Researcher: The target is a pectinesterase inhibitor-like protein from Zingiber officinale.

Target sequence: MTRYTAHPLLLLLLLLSAAPDHSSAAVSDSLKDACAKFVYPDFCLKALGDDPRSATADFHGLALISLDLSVASANAISSGYAQQRREPSLDAAAKNSLDGCLLLYQNNFPLLDYARKFLEGGQPGVGRELLDQAMWAPVKCDGGIKDGDKANVADLILLARRFMELLDPQ

Starting binder: DETKEFKKEVKDIAEDIVEAKENGGDDDEFDEVEEEIEELEEEYKDKGKFDLLIDNLKQLAKPVRSGKQSAAAMKARIATLEQ

Structure prediction before any mutation:
Amino acid sequence: MTRYTAHPLLLLLLLLSAAPDHSSAAVSDSLKDACAKFVYPDFCLKALGDDPRSATADFHGLALISLDLSVASANAISSGYAQQRREPSLDAAAKNSLDGCLLLYQNNFPLLDYARKFLEGGQPGVGRELLDQAMWAPVKCDGGIKDGDKANVADLILLARRFMELLDPQ
Amino acid sequence: DETKEFKKEVKDIAEDIVEAKENGGDDDEFDEVEEEIEELEEEYKDKGKFDLLIDNLKQLAKPVRSGKQSAAAMKARIATLEQ
Repeated sequence: MTRYTAHPLLLLLLLLSAAPDHSSAAVSDSLKDACAKFVYPDFCLKALGDDPRSATADFHGLALISLDLSVASANAISSGYAQQRREPSLDAAAKNSLDGCLLLYQNNFPLLDYARKFLEGGQPGVGRELLDQAMWAPVKCDGGIKDGDKANVADLILLARRFMELLDPQ
Repeated sequence: DETKEFKKEVKDIAEDIVEAKENGGDDDEFDEVEEEIEELEEEYKDKGKFDLLIDNLKQLAKPVRSGKQSAAAMKARIATLEQ
């Protein structure tokens, strides 16, 4: 039944717009407009759409939510490196790489916390600079290893950075 | 331990970057900071786990010298090294 493809099914969905769209029902027009300002709008909608604060948040609130997600993702990725580091068969190069990435995440994770503090203190420009520093860890450590399309720390940091930029375009 | 000693040396250099910037950005002071970074790199050359953090320090010193990064952001970085 190839005739069901785009037009009749799309028209039926429009006529049944009161029918539940299980994930899209939580996404406000305000969030859609904000996410359109990010280079990956669908990622932004997916990442922020599950947080009930996102429906009414301004750019300041969206930056805070994005920082919360960045912190959680950085913790998950760092824990994954610590687990990998415990493998007994690692050669010296692999050990050094994992130890370097663990050290880099250890130092760059608190930068997300300070970026939040500068955002809350009315200095999103300084907060952005700290996010640029925090990007070092995912860029150097995660860009070469594509293991299962994990929560993307780099894109979450970029999302927070974008909302801070919209608060202070300098 | 070795990691704590390394982080202390990175912190000391980062403080020197901030001091050089706050003293007006004299080329001689920044040249001394670059020499300190080279000494740190040579001291830890065979400790591969520190390479990424040394490289990060090298990449941060240039924007502070050129005015593209604020002293406030570097002071926050210094505070992260105390943890």

Modeller: All structures and outcomes here come from computation, not experiment.

Researcher: The binder's loop residue Ser70 hydrogen-bonds to target Glu129 through backbone and side chain. Is the S70R variant predicted to bind more strongly than its parent sequence?

Modeller: No, far more weakly. It finds no reliable placement on the target, perhaps because arginine is too bulky here.

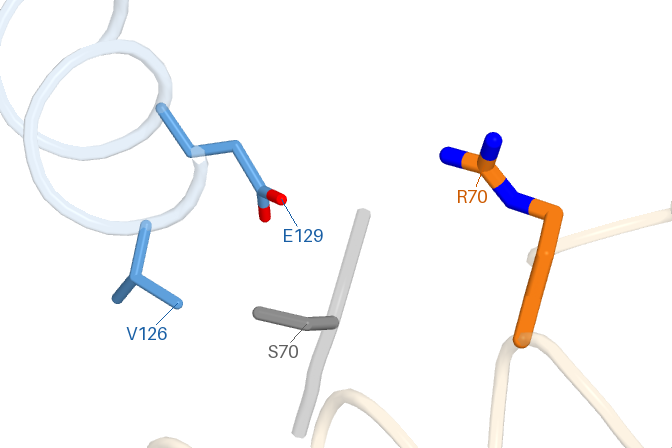
S70R overlaid on the parent's pose, with the old side chain gray, the new one orange, and target Val126 and Glu129 blue. These views use one predicted model apiece and draw its polar contacts as dashes; the text counts only contacts that most of the models share.

Researcher: Binder Lys7, in helix 1, grazes target Gln106 and Asn107, while Asn56, in helix 3, rests against target Trp136. Does K7H+N56S help or harm predicted binding?

Modeller: Neither, really. His7 makes no lasting contact, and Ser56 still meets the tryptophan. The parent sequence stays.

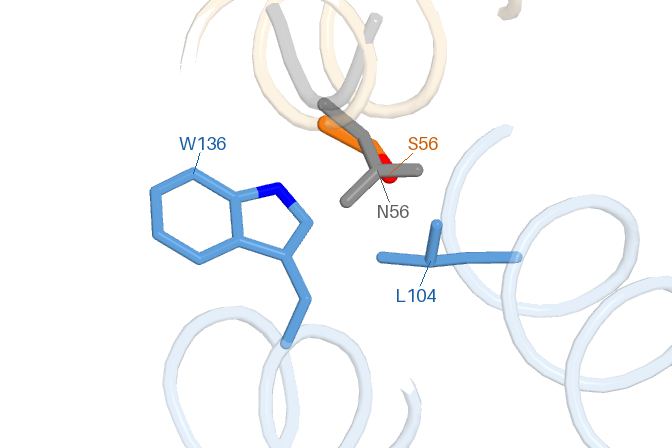
N56S beside target Leu104 and Trp136.

Researcher: Lys49, in binder helix 3, lies against target Asp99. If built, would K49N be expected to beat the parent sequence?

Modeller: Probably not; it would fall short. Its binding position is uncertain; asparagine may be too short to reach the aspartate.

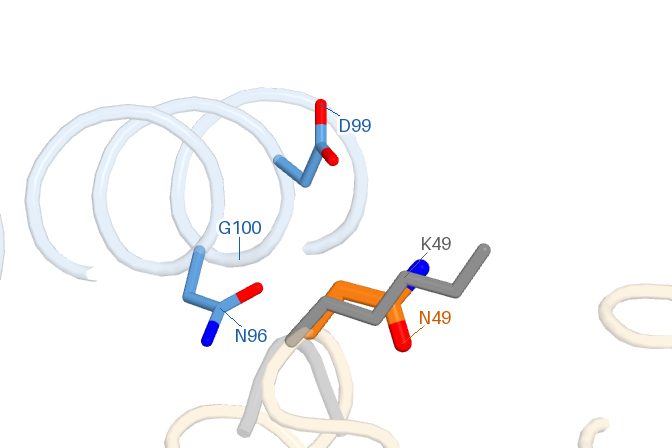
K49N near target Asn96, Asp99 and Gly100.

Researcher: Leu81, in binder helix 4, only brushes target Asn107. Is L81I a stronger binder in the predictions?

Modeller: No, equivalent, so it is not kept. Ile81 has no steady contact, and binder Asp55 comes off target Trp136, apparently at little cost.

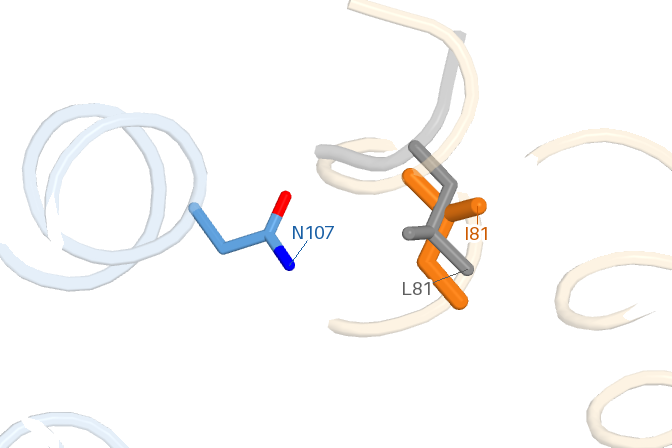
L81I with target Asn107.

Researcher: Back at binder Ser70, with its bonds to target Glu129, does S70Y help or harm?

Modeller: It harms predicted binding greatly, leaving no dependable pose. Like arginine, tyrosine may crowd a loop position suited to something small.

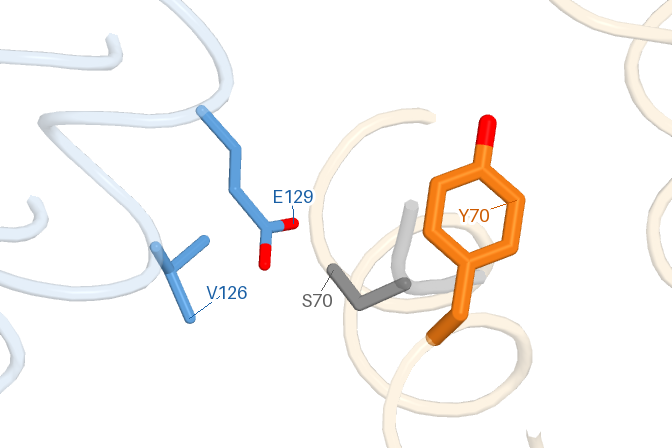
S70Y near target Val126 and Glu129.

Researcher: Thr80, in binder helix 4, sits against target Pro110, Leu111 and Tyr114. Would T80L outperform the parent sequence?

Modeller: Probably not; it is predicted to bind worse, with no clear docking position. Although the patch is largely hydrophobic, leucine may fit less well than compact threonine.

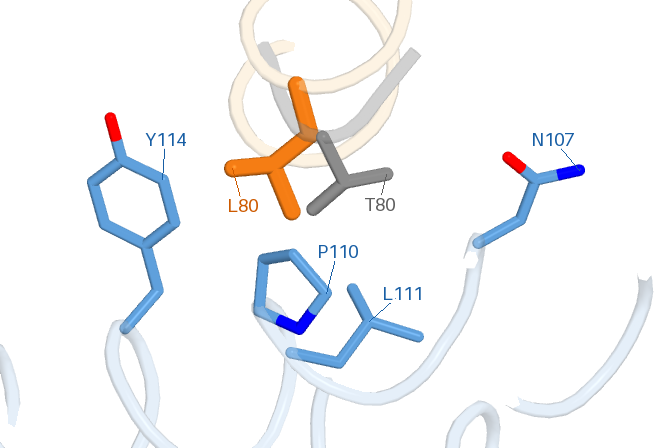
T80L with target Asn107, Pro110, Leu111 and Tyr114.

Researcher: Binder Asn56 touches target Trp136. Is N56Q predicted to bind more strongly?

Modeller: Yes, and it becomes the parent sequence. Gln56 keeps that contact and adds hydrogen bonds to target Asn108 and the backbone of target Gln133, though binder Asp55 slips from the tryptophan. The extra methylene probably brings the amide within reach of both partners.

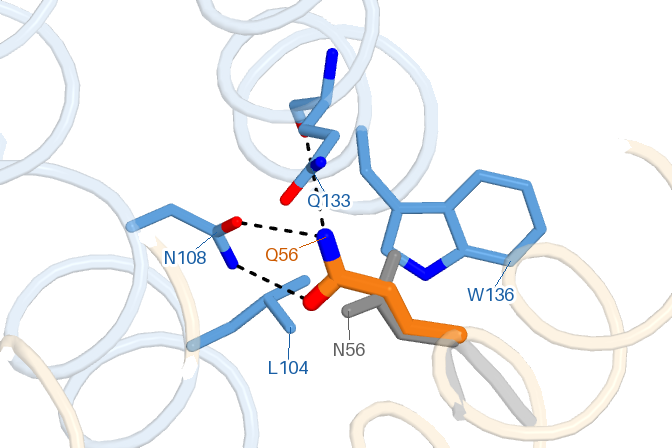
N56Q among target Leu104, Asn108, Gln133 and Trp136.

Researcher: Binder Asp55 now just grazes target Trp136. Arg77, in binder helix 4, bonds to the target's Asn107 backbone and contacts its Leu111. Tell me plainly whether D55E+R77E helps or harms.

Modeller: It severely harms modelled binding, and no convincing complex forms. Reversing the charge of the well-connected arginine is a plausible cause, but the mutations cannot be separated.

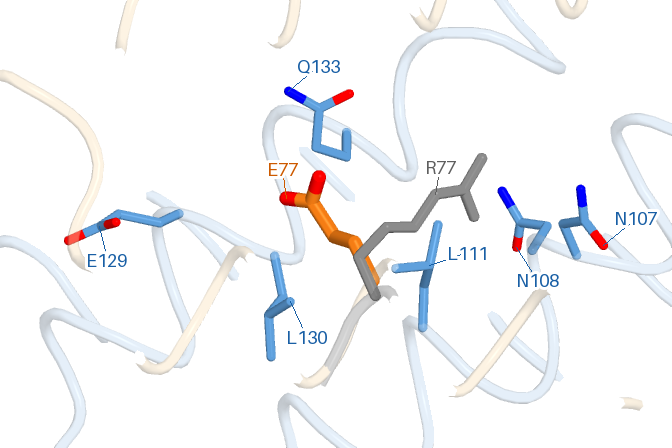
R77E among target Asn107, Asn108, Leu111 and Gln133.

Researcher: D55N+A79G changes that same aspartate and Ala79, in binder helix 4, which lightly touches target Tyr114. Would it beat the parent sequence?

Modeller: Probably not; it is predicted to fall far short, without a settled pose. Such faint contacts explain little. Glycine may loosen the helix, though either mutation could be responsible.

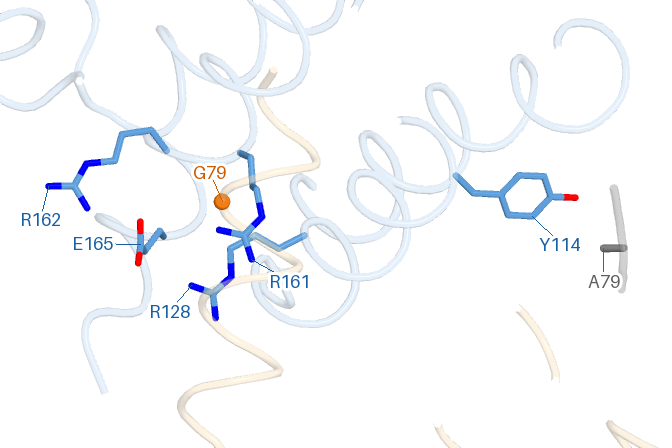
A79G overlaid on the parent's pose, with target Tyr114, Arg128, Arg161, Arg162 and Glu165.

Researcher: Leu53, in binder helix 3, nestles against target Leu103, Leu104 and Asn107. Is L53I a stronger binder?

Modeller: No, it is predicted to be much weaker. Ile53 keeps both leucines but loses the asparagine, and binder Gln69 leaves target Glu129. Branching next to the backbone may cover this patch poorly.

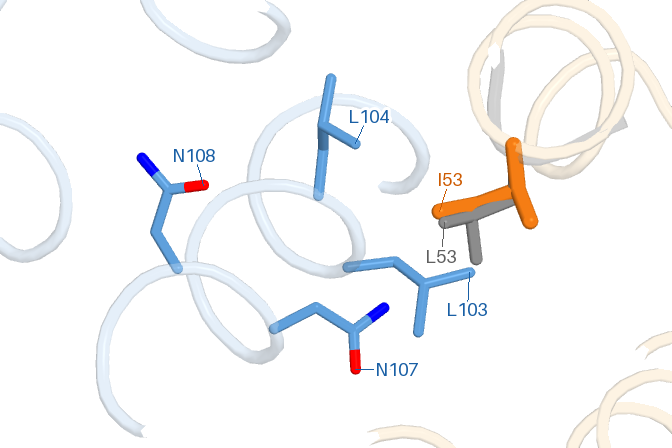
L53I with target Leu103, Leu104, Asn107 and Asn108.

Researcher: At the same leucine, with the same partners, does L53F help or harm?

Modeller: It helps predicted binding and is carried forward. Phe53 touches the same residues, so its broad ring presumably fills the space better.

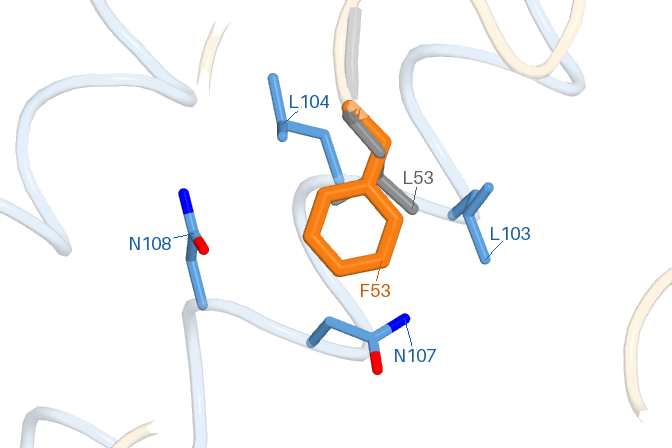
L53F with target Leu103, Leu104, Asn107 and Asn108.

Researcher: Phe6, in binder helix 1, hardly reaches target Leu103. Would F6H be expected to outbind the parent sequence?

Modeller: Probably not; it would fall far behind. His6 holds no steady contact. Losing so slight a touch hardly explains the drop; phenylalanine may also support the binder's own fold.

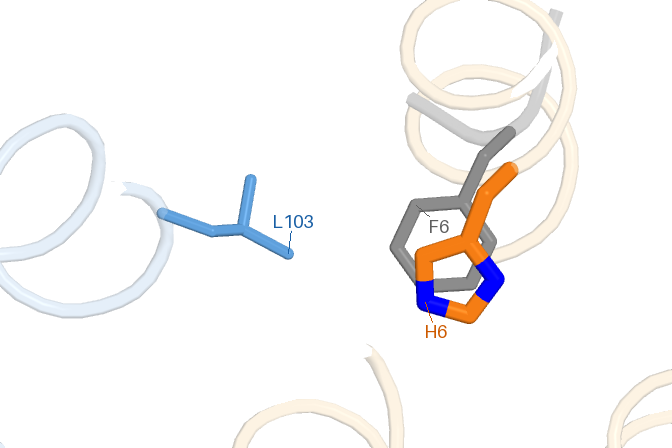
F6H beside target Leu103.

Researcher: Binder Phe53 covers target Leu103, Leu104 and Asn107. Is F53R modelled as stronger?

Modeller: No, far weaker, with no trustworthy placement. A charged group probably sits badly against those leucines.

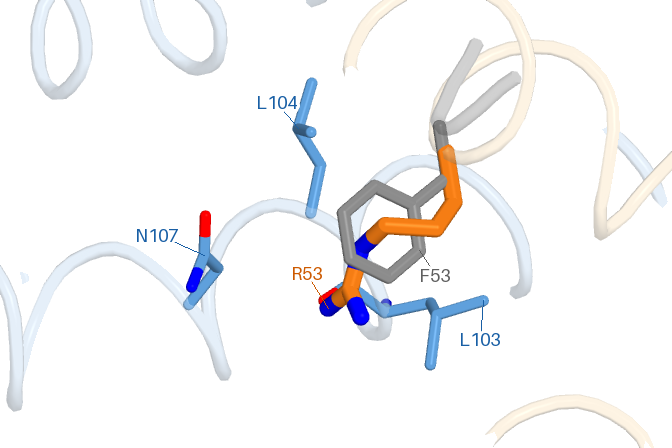
F53R with target Leu103, Leu104 and Asn107.

Researcher: Ala72, in binder helix 4, contacts target Phe118. Does A72E help or harm predicted binding?

Modeller: It helps, and joins the parent sequence. Glu72 reaches target Val126 as well as Phe118. Binder Gln69 meets target Gly125, and binder Arg77 and Thr80 gain hydrogen bonds to target Asn107, while Arg77 loses its bond to that residue's backbone. Binder Ser70 also loses its bonds to target Glu129. The longer side chain may favor a slightly different seating.

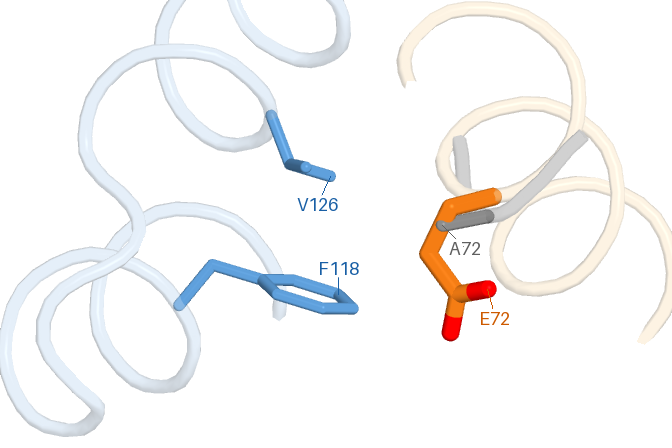
A72E beside target Phe118 and Val126.

Researcher: Leu52, in binder helix 3, touches target Leu104 and Lys140 and makes a backbone hydrogen bond to target Trp136. Ala73, in helix 4, meets target Glu129 and Leu130. Would L52M+A73I beat the parent sequence?

Modeller: Probably not; predicted binding is worse. Met52 adds target Gly100, Cys101 and Cys141 but loses the hydrogen bond, and Ile73 adds target Gln133. Among other shifts, binder Glu72 and Ala76 lose target Val126 and Leu130, respectively. Added bulk at either site may displace neighboring contacts.

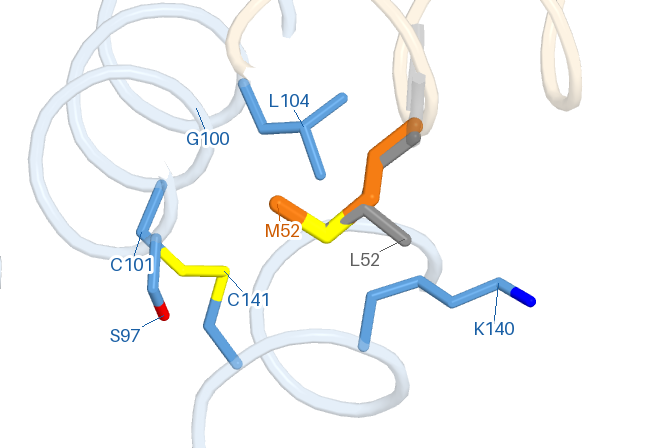
L52M among target Gly100, Cys101, Leu104, Lys140 and Cys141.

Researcher: Binder Lys49 still rests on target Asp99. Is K49Q predicted to be stronger?

Modeller: No, equivalent, and lysine stays. Gln49 keeps the aspartate and adds target Asn96, while binder Phe6 settles onto target Leu103. Given the asparagine result, length seems to matter more than charge.

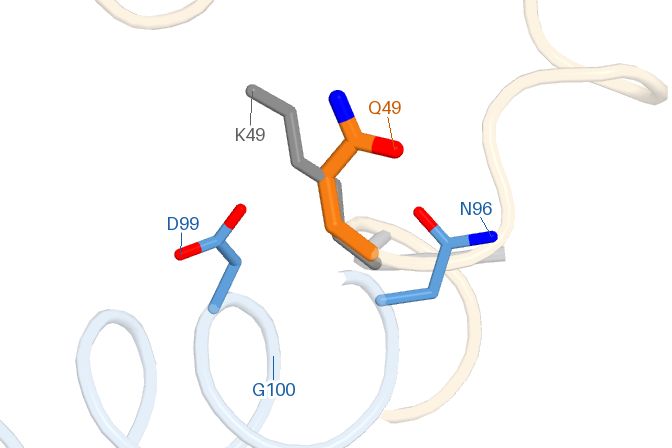
K49Q near target Asn96, Asp99 and Gly100.

Researcher: Binder Lys7 now skims target Leu103. Does K7E help or harm?

Modeller: It sharply harms predicted binding and leaves the pose unresolved, which that small contact cannot explain. Histidine is tolerated in the earlier paired variant, so negative charge may be the problem on an already acidic binder.

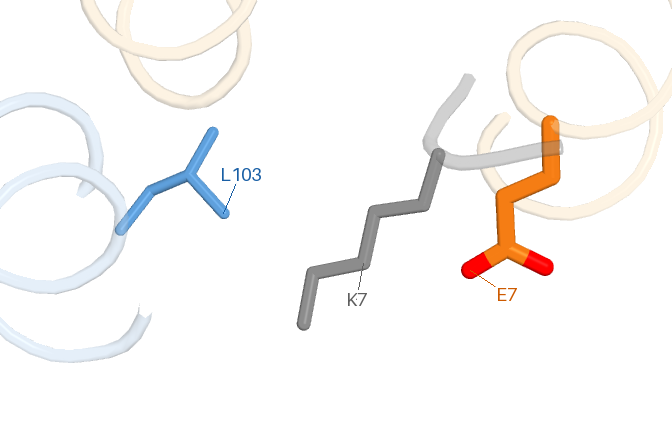
K7E overlaid on the parent's pose, with target Leu103.

Researcher: Binder Glu29, in helix 2, and Pro63, in helix 3, make no consistent target contact. Would E29L+P63K be expected to beat the parent sequence?

Modeller: Most likely, yes, and both mutations are kept. Neither new residue steadily touches the target. Binder Lys7 gains packing and a hydrogen bond with target Asn107, and binder Gln69 trades target Gly125 for a bond to the target's Glu129 backbone. Binder Arg77 loses contacts with target Asn107 and Leu111. Replacing proline may steady helix 3, but neither mutation can be credited alone.

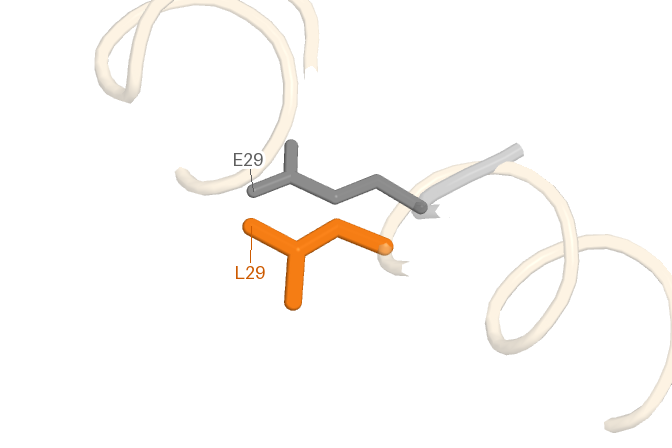
E29L, with no target residue close enough to draw.

Researcher: Which design is best overall?

Modeller: The one carrying E29L+L53F+N56Q+P63K+A72E. It is predicted to bind far better than the start, with a confidently modelled interface.

Final binder: DETKEFKKEVKDIAEDIVEAKENGGDDDLFDEVEEEIEELEEEYKDKGKFDLFIDQLKQLAKKVRSGKQSAEAMKARIATLEQ

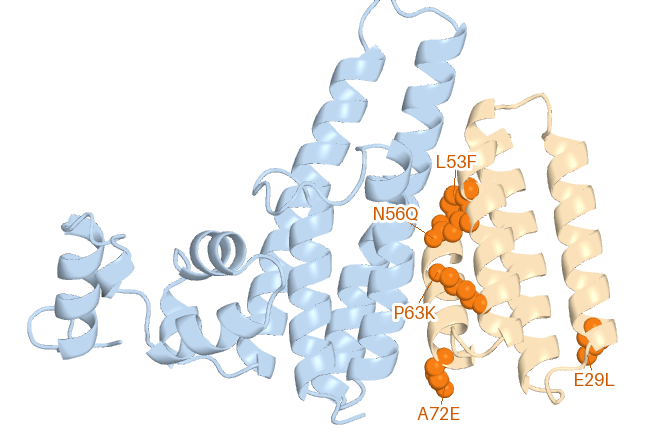
The final complex, with the target pale blue, the binder pale orange and the mutated side chains as orange spheres.

Researcher: What does this target want from a binder?

Modeller: The predictions favor an interface carried by binder helices 3 and 4. The target's Leu103 and Leu104 suit hydrophobic cover from binder Phe6, Phe50, Leu52 and especially an aromatic Phe53. At binder position 56, glutamine has the reach to hydrogen-bond while lying against target Trp136. Position 49 suits a long polar side chain, lysine or glutamine.

On helix 4, compact Ala73, Ala76, Ala79 and Thr80 fit the surface around target Tyr114 and Leu130, while Glu72 reaches target Val126. Binder Lys7, Gln69, Ser70 and Arg77 all supply hydrogen bonds in the final model.

The predictions disfavor bulk at binder position 70, leucine at 80, isoleucine or arginine at 53, asparagine at 49, histidine at 6 and glutamate at 7. Less certainly, since the evidence comes from paired mutations, they favor keeping Arg77 and avoiding proline or glycine within the binding helices.